# Substitutions in a minibinder against a DUF2240 family protein

The target is a DUF2240 family protein from Halobacteria.

Target sequence: MDRTLDELAGVVDLFGALTRDELADALHELAFKRGEDVDADAVDAAIERAIDRYALVAVPREDTDLIVPGPAAFPTVPDGGPDLPHILDVERRDVPRDELADALRARFAADLADDPDDERRDFLLDVTYDAETWADIDAAGLRERLADRREG

Starting binder sequence: SEIVLAAAEFIRRNATIQETKEIIKFLEEEAQELKDLVDEIKAEGDSPENRRIVFELRLAIRALRALARRTVWVLAEKEQ

Folding the sequences together gives this model.
Amino acid sequence: MDRTLDELAGVVDLFGALTRDELADALHELAFKRGEDVDADAVDAAIERAIDRYALVAVPREDTDLIVPGPAAFPTVPDGGPDLPHILDVERRDVPRDELADALRARFAADLADDPDDERRDFLLDVTYDAETWADIDAAGLRERLADRREG
Amino acid sequence: SEIVLAAAEFIRRNATIQETKEIIKFLEEEAQELKDLVDEIKAEGDSPENRRIVFELRLAIRALRALARRTVWVLAEKEQ
């Protein structure tokens, strides 16, 4: 899968949110339009990487999670993107900003609980600054927790 | 936002299909220019002033993206 993290986020951004299956379908459609042969494992790996890099965020719902553009992405409409509303049977979604904030807080909490190494901590610290424009989040306390060294 | 919604409605009522496509490209180009500026400022270094500028630029980018997204849907309606 040759698409950038910003392009994956751009596909999701067109609809506001997509389920994982809907995003995978959209990515397969775009690849087909370009004459590219992309298998399901490559698409799944790209989505997982985008989530890991905070270019996408999963928002919990009762039946299935919704994927939204994440704080680390600058969503970009890829070539063929304007045709997706004709191709996919998916309505626009609007995830409330408080749900976005809750999902991101939960994601940071989960990452901190996994006891991230210094490289991951530096990455997460950088993401906290992106998060403040992404949602109404006061990340100062989170930054203090991420900067806290395990020496004492 | 109400401004983005009003702009999208104006485009729906007044723009041709071709003009709507051109508006989408314009919005994407403007957003990319601001993104490139964000990248340049972040490369200069991490300072409170640079963080504030990046914060404001990201808000502008999000507004342009929101309008571009809605304009894509306006285009889809016109093409039906």

All structures and binding effects described here are predicted by computation, and none is measured.

## 1. Arg62Lys

With the starting design as the reference, what does Arg62Lys in the binder's third helix do?

Predicted affinity stays about the same. Arg62 donates a hydrogen bond to the backbone of target Thr133, whereas lysine lacks that bond and lies near the positive charge of target Arg97. Both changes look unfavorable, so the contacts do not explain the tolerance. The substitution is not kept, and the next candidate is built on the same reference.

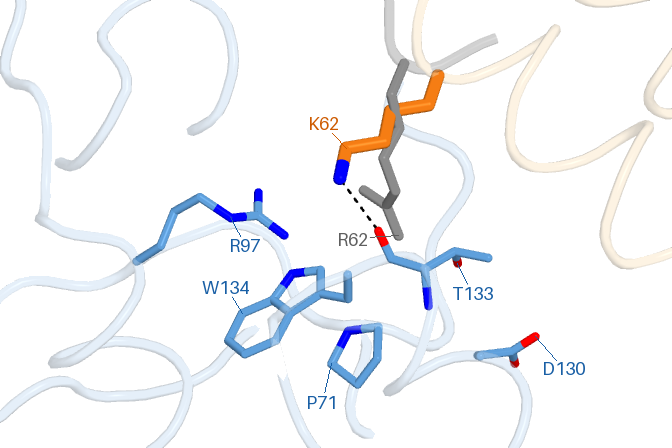
Arg62Lys, with the old side chain in gray, the new one in orange, and target Pro71, Arg97, Asp130, Thr133 and Trp134 in blue. Dashes in these pictures mark polar contacts in a single prediction; the discussion ignores those that don't recur across predictions.

## 2. Val72Leu + Ala76Arg

How does the binder respond to Val72Leu + Ala76Arg, a turn apart late in helix 3?

Predicted affinity is much lower. Val72 nestles among target Leu14, Pro82 and Pro85, and the longer leucine loses Pro85. Arg76 keeps alanine's contact with that proline, hydrogen-bonds to its backbone, touches target His86 and forms a salt bridge with target Glu91. Despite these additions, the patch may fit compact side chains better, though neither substitution can be blamed alone.

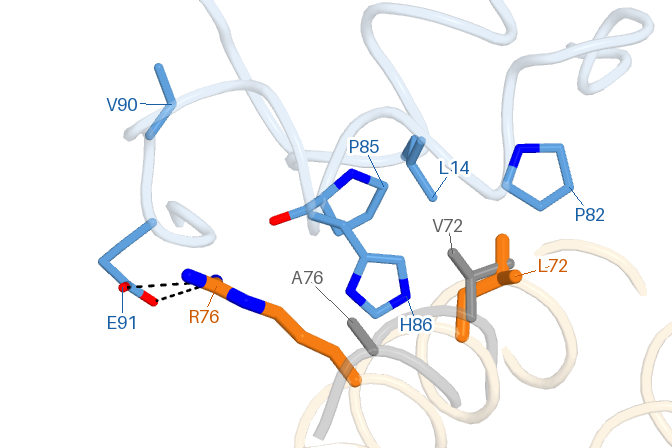
Val72Leu + Ala76Arg with target Leu14, Pro82, Pro85, His86 and Glu91.

## 3. Lys35Ile + Ala76Gln

What follows from Lys35Ile + Ala76Gln, in helices 2 and 3 respectively?

This candidate has lower predicted affinity than the reference. Isoleucine rests against target Phe74 as lysine does, and Gln76 extends alanine's contact with target Pro85 to His86. Elsewhere, binder Arg62 loses its hydrogen bond to target Thr133, and binder Arg65 its salt bridge with target Asp13. Extra bulk at position 76 could be shifting the helix, but its effect is not separated from that of Ile35.

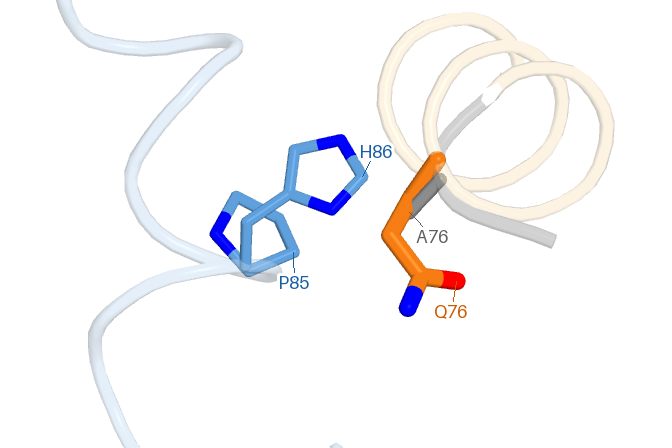
Ala76Gln beside target Pro85 and His86.

## 4. Arg51Glu + Arg69Glu

What happens when Arg51Glu + Arg69Glu reverses two charges along helix 3?

The result is lower predicted affinity. Arg51 lies against target Tyr129 and hydrogen-bonds to it, while Glu51 finds no lasting partner. Glu69 gains a salt bridge with target Arg92 but puts a negative charge beside target Asp13, with which Arg69 pairs. Binder Arg65 also loses its bridge to Asp13. Repulsion there and the loss of Tyr129 are both plausible causes.

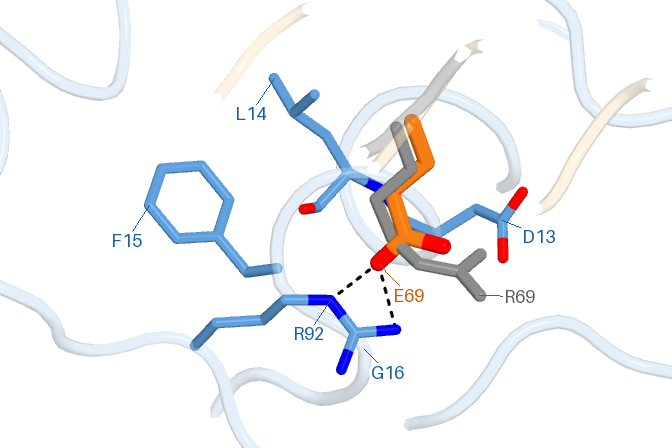
Arg69Glu with target Asp13, Leu14, Phe15 and Arg92.

## 5. Arg70Tyr + Glu79Gln

Where does Arg70Tyr + Glu79Gln, which removes two charges from helix 3, leave the design?

Predicted affinity is essentially unchanged. Arg70 sits near the similarly charged target Arg92, and tyrosine lies against that residue instead. Gln79 preserves glutamate's hydrogen bond to target His86. Binder Glu28 gains a hydrogen bond to target Thr76, while binder Arg65 loses its salt bridge with target Asp13. Gains and losses may cancel, and the reference stays as it is.

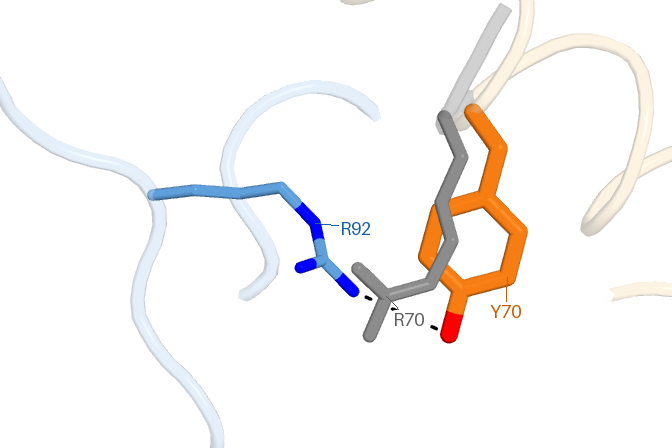
Arg70Tyr next to target Arg92.

## 6. Arg65Glu + Trp73Asp

How does Arg65Glu + Trp73Asp, placing two acids on helix 3, compare with the reference?

Its predicted affinity is far lower. The binder cannot be placed reliably on the target, so the new contacts are unknown. In the reference, Arg65 pairs with target Asp13 and hydrogen-bonds to the Pro75 backbone. Trp73 lies against target Phe15, Pro85 and Arg92 and bonds to the Leu14 backbone. Losing the broad ring, bringing an acid toward Asp13, or both could undo the interface.

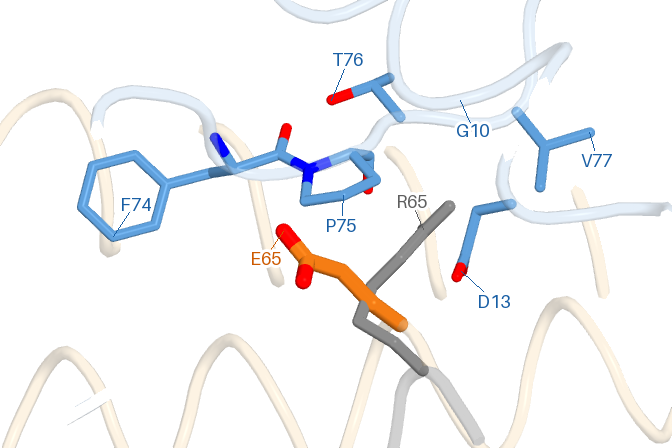
Arg65Glu with target Asp13, Phe74, Pro75, Thr76 and Val77.

## 7. Arg69Tyr

What is the effect of an aromatic ring in helix 3, introduced by Arg69Tyr?

Predicted affinity is lower. Tyrosine still touches target Asp13 and Leu14, reaches Pro75 and Val77, and hydrogen-bonds to the Pro75 backbone. It cannot, however, make arginine's salt bridge with Asp13. The Glu69 candidate also lacks that bridge, which suggests that positive charge matters more here than added contact.

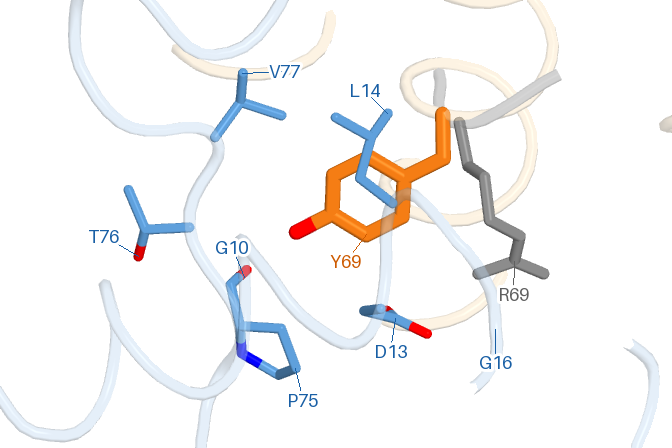
Arg69Tyr among target Asp13, Leu14, Pro75 and Val77.

## 8. Glu28Gln

What does Glu28Gln, exchanging an acid for its amide in helix 2, do?

It lowers predicted affinity. Both side chains lean on target Val77, and the visible difference lies elsewhere: binder Arg51 loses its hydrogen bond to target Tyr129. The local contacts offer no clear explanation.

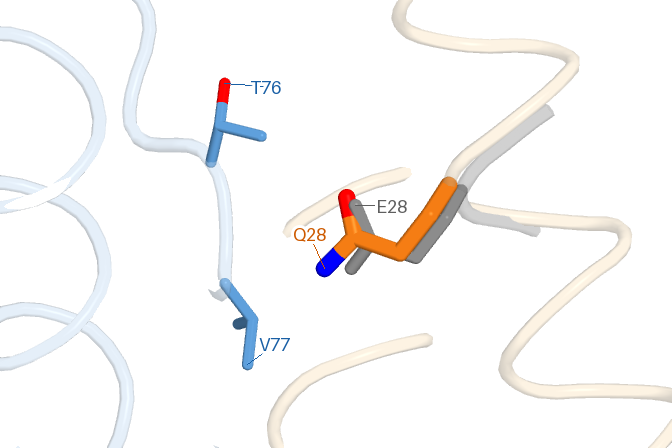
Glu28Gln beside target Thr76 and Val77.

## 9. Arg65His + Ala76Arg

How does a candidate with Arg65His + Ala76Arg, both in helix 3, fare?

Predicted affinity comes out lower. His65 retains the hydrogen bond to the backbone of target Pro75 and adds contact with Phe74, but gives up the salt bridge with Asp13. Arg76 reaches beyond target Pro85 to His86, and binder Arg62 loses its bond to target Thr133. Enlarging Ala76 again accompanies a decline, though always alongside another substitution.

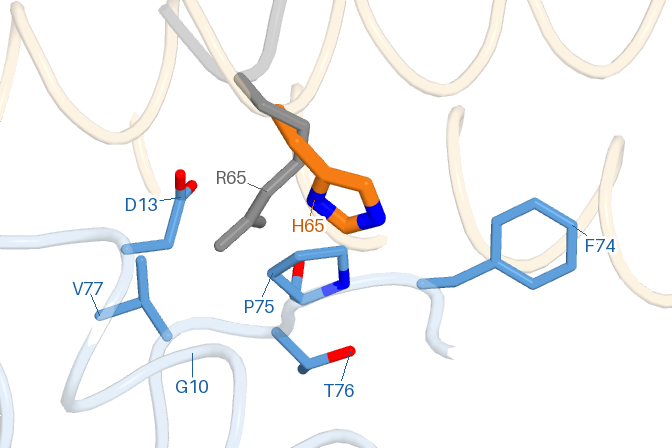
Arg65His with target Asp13, Phe74 and Pro75.

## 10. Arg65Leu

What comes of Arg65Leu, which puts a nonpolar side chain in the middle of helix 3?

Predicted affinity is higher. Leucine gives up arginine's salt bridge with target Asp13 and hydrogen bond to the Pro75 backbone, and settles against target Phe74 and Pro75. These rings offer a nonpolar surface that probably suits leucine better.

In helix 2, binder Lys35 gains a salt bridge with target Asp6 and a hydrogen bond to target Thr76, which binder Glu28 now touches too. These gains may contribute, although binder Arg62 loses its bond to target Thr133. This candidate becomes the reference.

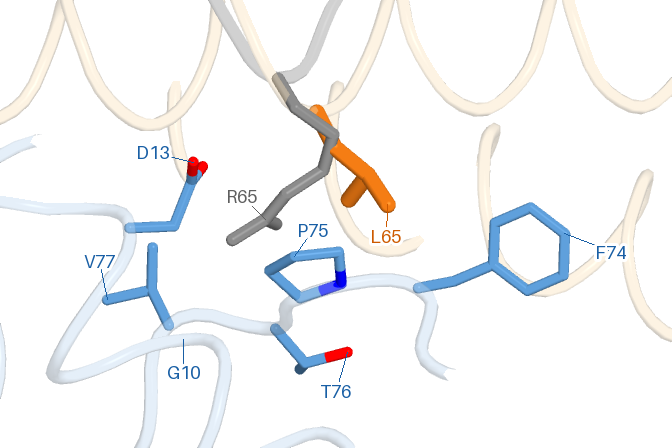
Arg65Leu with target Asp13, Phe74, Pro75 and Thr76.

## 11. Arg58Lys + Arg70Glu

With Leu65 in place, what does Arg58Lys + Arg70Glu in helix 3 do?

It gives much higher predicted affinity. Lys58 does the same job as arginine, touching target Phe74 and Thr133 and pairing with Asp130. At binder position 70, a positive charge close to target Arg92 gives way to a salt bridge with it. Turning repulsion into attraction is the likelier explanation, although this pair does not isolate it. Both substitutions enter the reference.

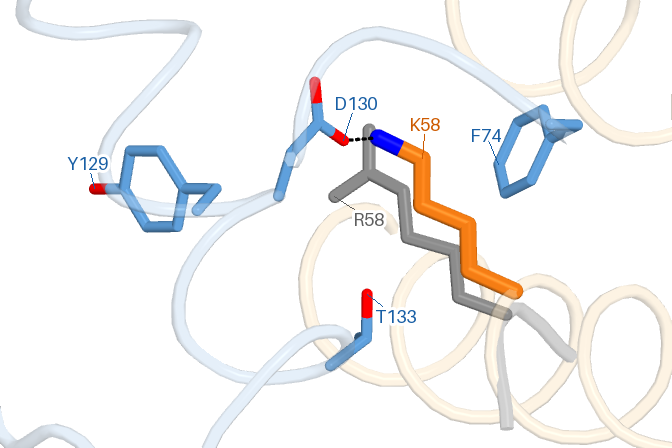
Arg58Lys with target Phe74, Tyr129, Asp130 and Thr133.

## 12. Glu70Tyr

How does Glu70Tyr, alone in helix 3, compare with this new reference?

Predicted affinity is lower with tyrosine. The ring lies against target Arg92 but cannot replace glutamate's salt bridge, and binder Val72 loses contact with target Pro85. A new hydrogen bond from binder Lys35 to the backbone of target Phe74 apparently does not compensate. This single substitution shows that the predictions favor Glu70 itself, probably for its charge.

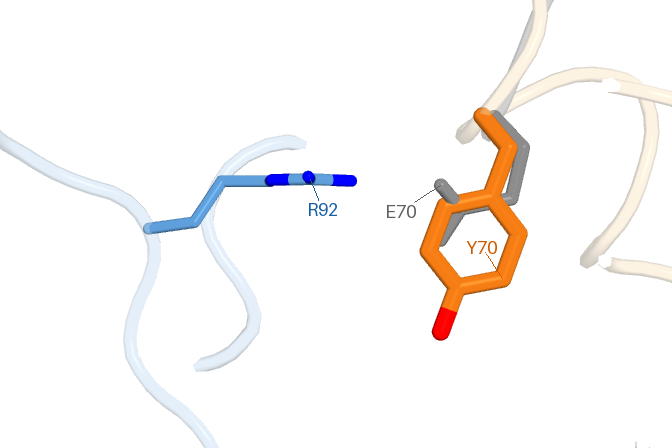
Glu70Tyr beside target Arg92.

## 13. Glu70Gln + Glu79Ser

What if Glu70Gln + Glu79Ser replaces two helix 3 acids with neutral polar residues?

The pair lowers predicted affinity. Gln70 holds target Arg92 by a hydrogen bond in place of a salt bridge, and the short Ser79 only grazes target His86, losing glutamate's hydrogen bond. Binder Val72 again parts from target Pro85. The result fits a preference for an acid at position 70, but Ser79 may share the cost.

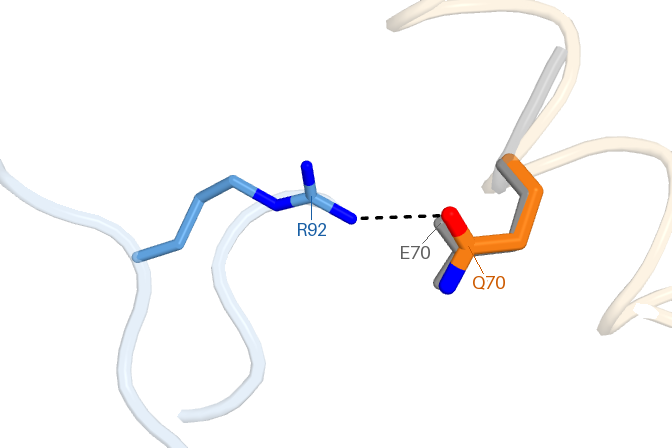
Glu70Gln beside target Arg92.

## 14. Glu28Ser + Gln80Tyr

What is the outcome of Glu28Ser + Gln80Tyr, in helix 2 and at the binder's C-terminus?

There is little change in predicted affinity. Glu28 touches target Thr76 and Val77 and hydrogen-bonds to the Val77 backbone, whereas serine makes no persistent contact. Neither residue at position 80 engages the target. Binder Val38 gains contact with target Met1, which might offset the loss, or the Glu28 contacts may simply matter little. Neither substitution is kept.

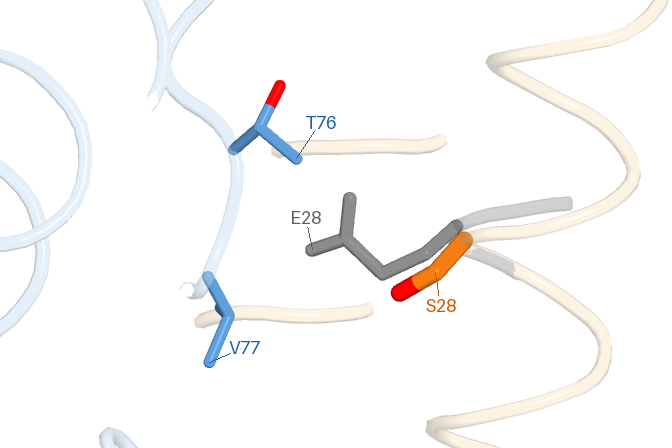
Glu28Ser with target Thr76 and Val77.

## 15. Glu28Asn + Lys35Met

How does Glu28Asn + Lys35Met, two turns apart on helix 2, affect the design?

Predicted affinity is higher than the reference's. Asn28 lets go of target Thr76 but keeps the backbone hydrogen bond to Val77. Met35 gives up lysine's salt bridge with target Asp6 and hydrogen bond to Thr76, and lies against target Arg3, Phe74 and Thr76.

Target Arg3 also gains a hydrogen bond with binder Gln32 and a salt bridge with binder Asp36. Replacing lysine's charge with a flexible nonpolar chain may let Arg3 approach the helix, though neither substitution is tested alone. Both are carried forward into the reference.

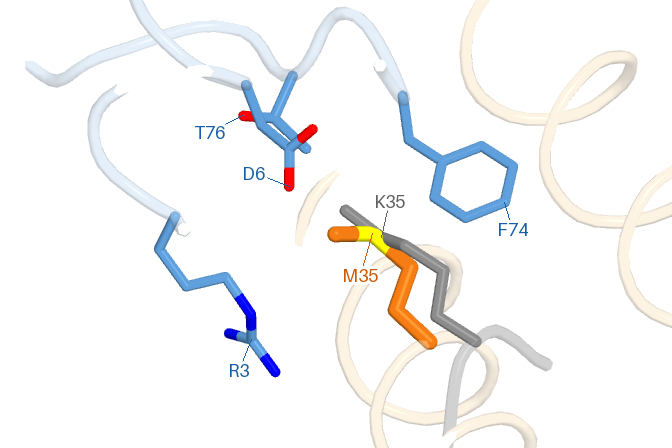
Lys35Met among target Arg3, Asp6, Phe74 and Thr76.

## 16. Glu2Lys

What does the charge reversal Glu2Lys at the start of helix 1 do?

Predicted affinity holds roughly level. Neither side chain has a lasting contact with the target, so the charge is presumably too distant to matter. Binder Phe55 picks up contact with target Thr133 without evident benefit, and the reference stands.

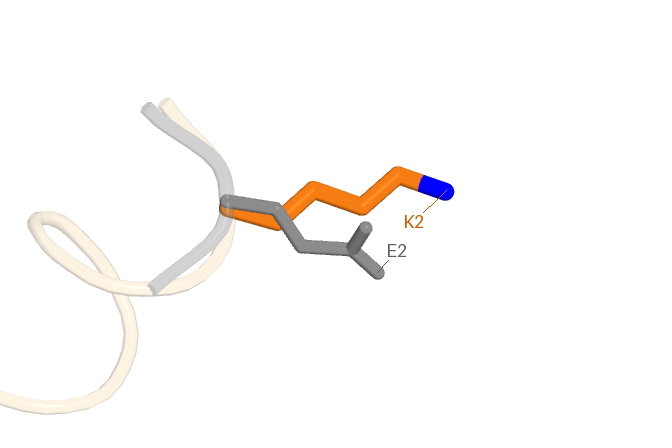
Glu2Lys, with no target residue near enough to be drawn.

## 17. Leu75Tyr

How does Leu75Tyr, near the end of helix 3, fare?

Candidate and reference have similar predicted affinity. Leucine only brushes target Pro82, while tyrosine rests against it, as binder Ile24 now does. However, the hydrogen bonds from binder Gln32 to target Arg3 and from binder Glu79 to target His86 disappear. The trade may be even, and Leu75 stays.

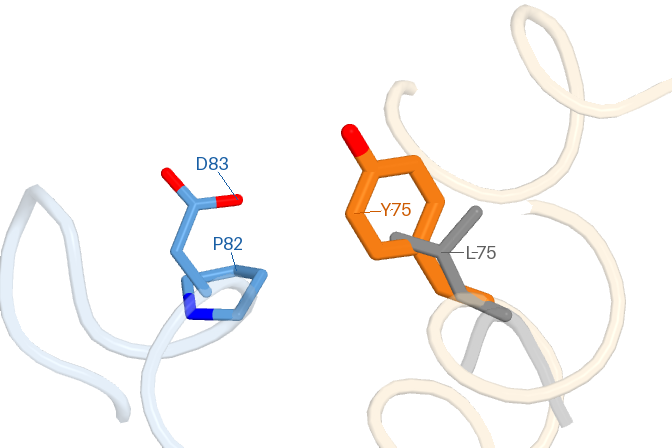
Leu75Tyr near target Pro82 and Asp83.

## 18. Gln32Asn

What happens when Gln32Asn shortens an amide side chain on helix 2?

Predicted affinity scarcely moves. Gln32 hydrogen-bonds to target Arg3 and touches Thr76, while asparagine hardly reaches either. These contacts therefore seem to contribute little, perhaps because binder Asp36 already pairs with Arg3. The reference keeps Gln32.

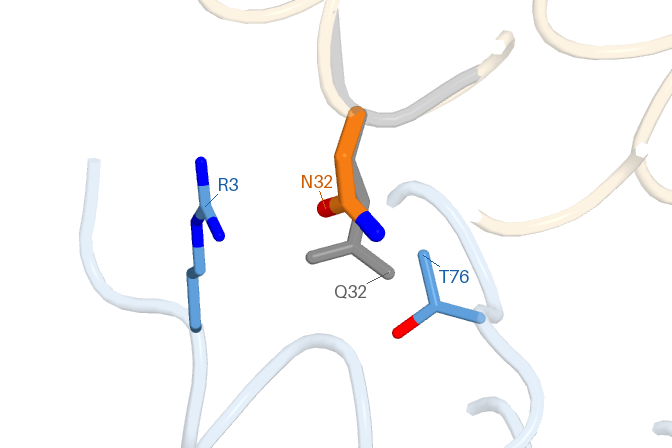
Gln32Asn with target Arg3 and Thr76.

## 19. Asn28Gln + Gln32Asp

What results from Asn28Gln + Gln32Asp, on neighboring turns of helix 2?

Predicted affinity is about the same. Gln28 keeps the backbone hydrogen bond to target Val77 and adds contact with Thr76. Asp32 exchanges glutamine's hydrogen bond to target Arg3 for a salt bridge, and binder Arg62 pairs with target Asp130. Binder positions 32, 35 and 65 all lose contact with Thr76, which may cancel those gains. The pair is not adopted.

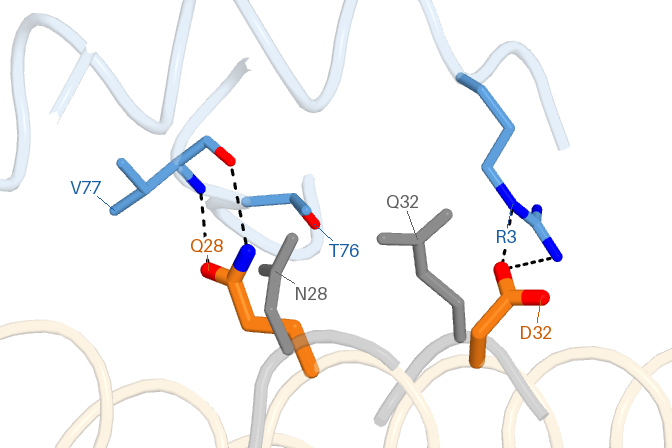
Asn28Gln + Gln32Asp with target Arg3, Thr76 and Val77.

## What this target wants from a binder

The best design overall is candidate 15, which carries Glu28Asn + Lys35Met + Arg58Lys + Arg65Leu + Arg70Glu and has much higher predicted affinity than the start.

Final binder sequence: SEIVLAAAEFIRRNATIQETKEIIKFLNEEAQELMDLVDEIKAEGDSPENRRIVFELKLAIRALLALARETVWVLAEKEQ

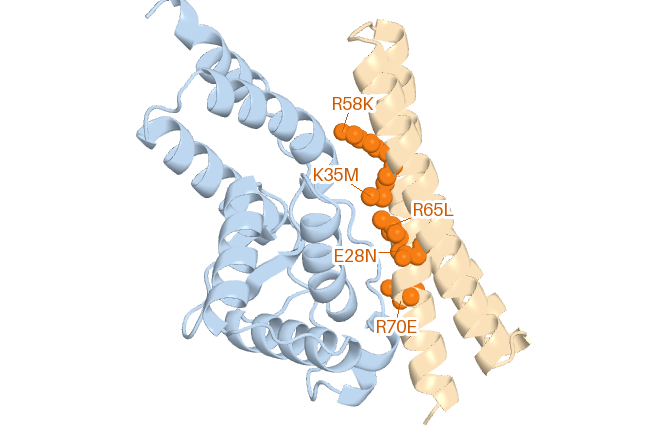
The final complex, with the target in pale blue, the binder in pale orange and the side chains that differ from the start as orange spheres.

The predictions favor an interface carried by helix 3 and supported by helix 2. Nonpolar binder side chains, Met35, Ile61 and Leu65, gather around target Phe74 and its loop, with the clearest evidence for Leu65. Binder Val72, Trp73 and Ala76 cover the patch formed by target Leu14, Phe15, Pro82 and Pro85. A large aromatic at 73 with compact neighbors appears preferred, although that evidence comes from paired substitutions.

Around these patches, the predictions favor complementary charges: positive at binder positions 58 and 69 for target Asp130 and Asp13, and negative at 70 for target Arg92. Binder Asp36 likewise pairs with target Arg3, though it is never varied. Polar binder residues at 28, 32, 62 and 79 supply hydrogen bonds and tolerate some replacements, with results at 28 depending on context.

The changes to avoid, by these predictions, are removing the charge of Arg69 or Glu70, enlarging Val72 and Ala76, and placing acids at 65 and 73 together. Extra contacts alone do not ensure higher predicted affinity: each side chain should suit the charge and shape of the target surface it faces.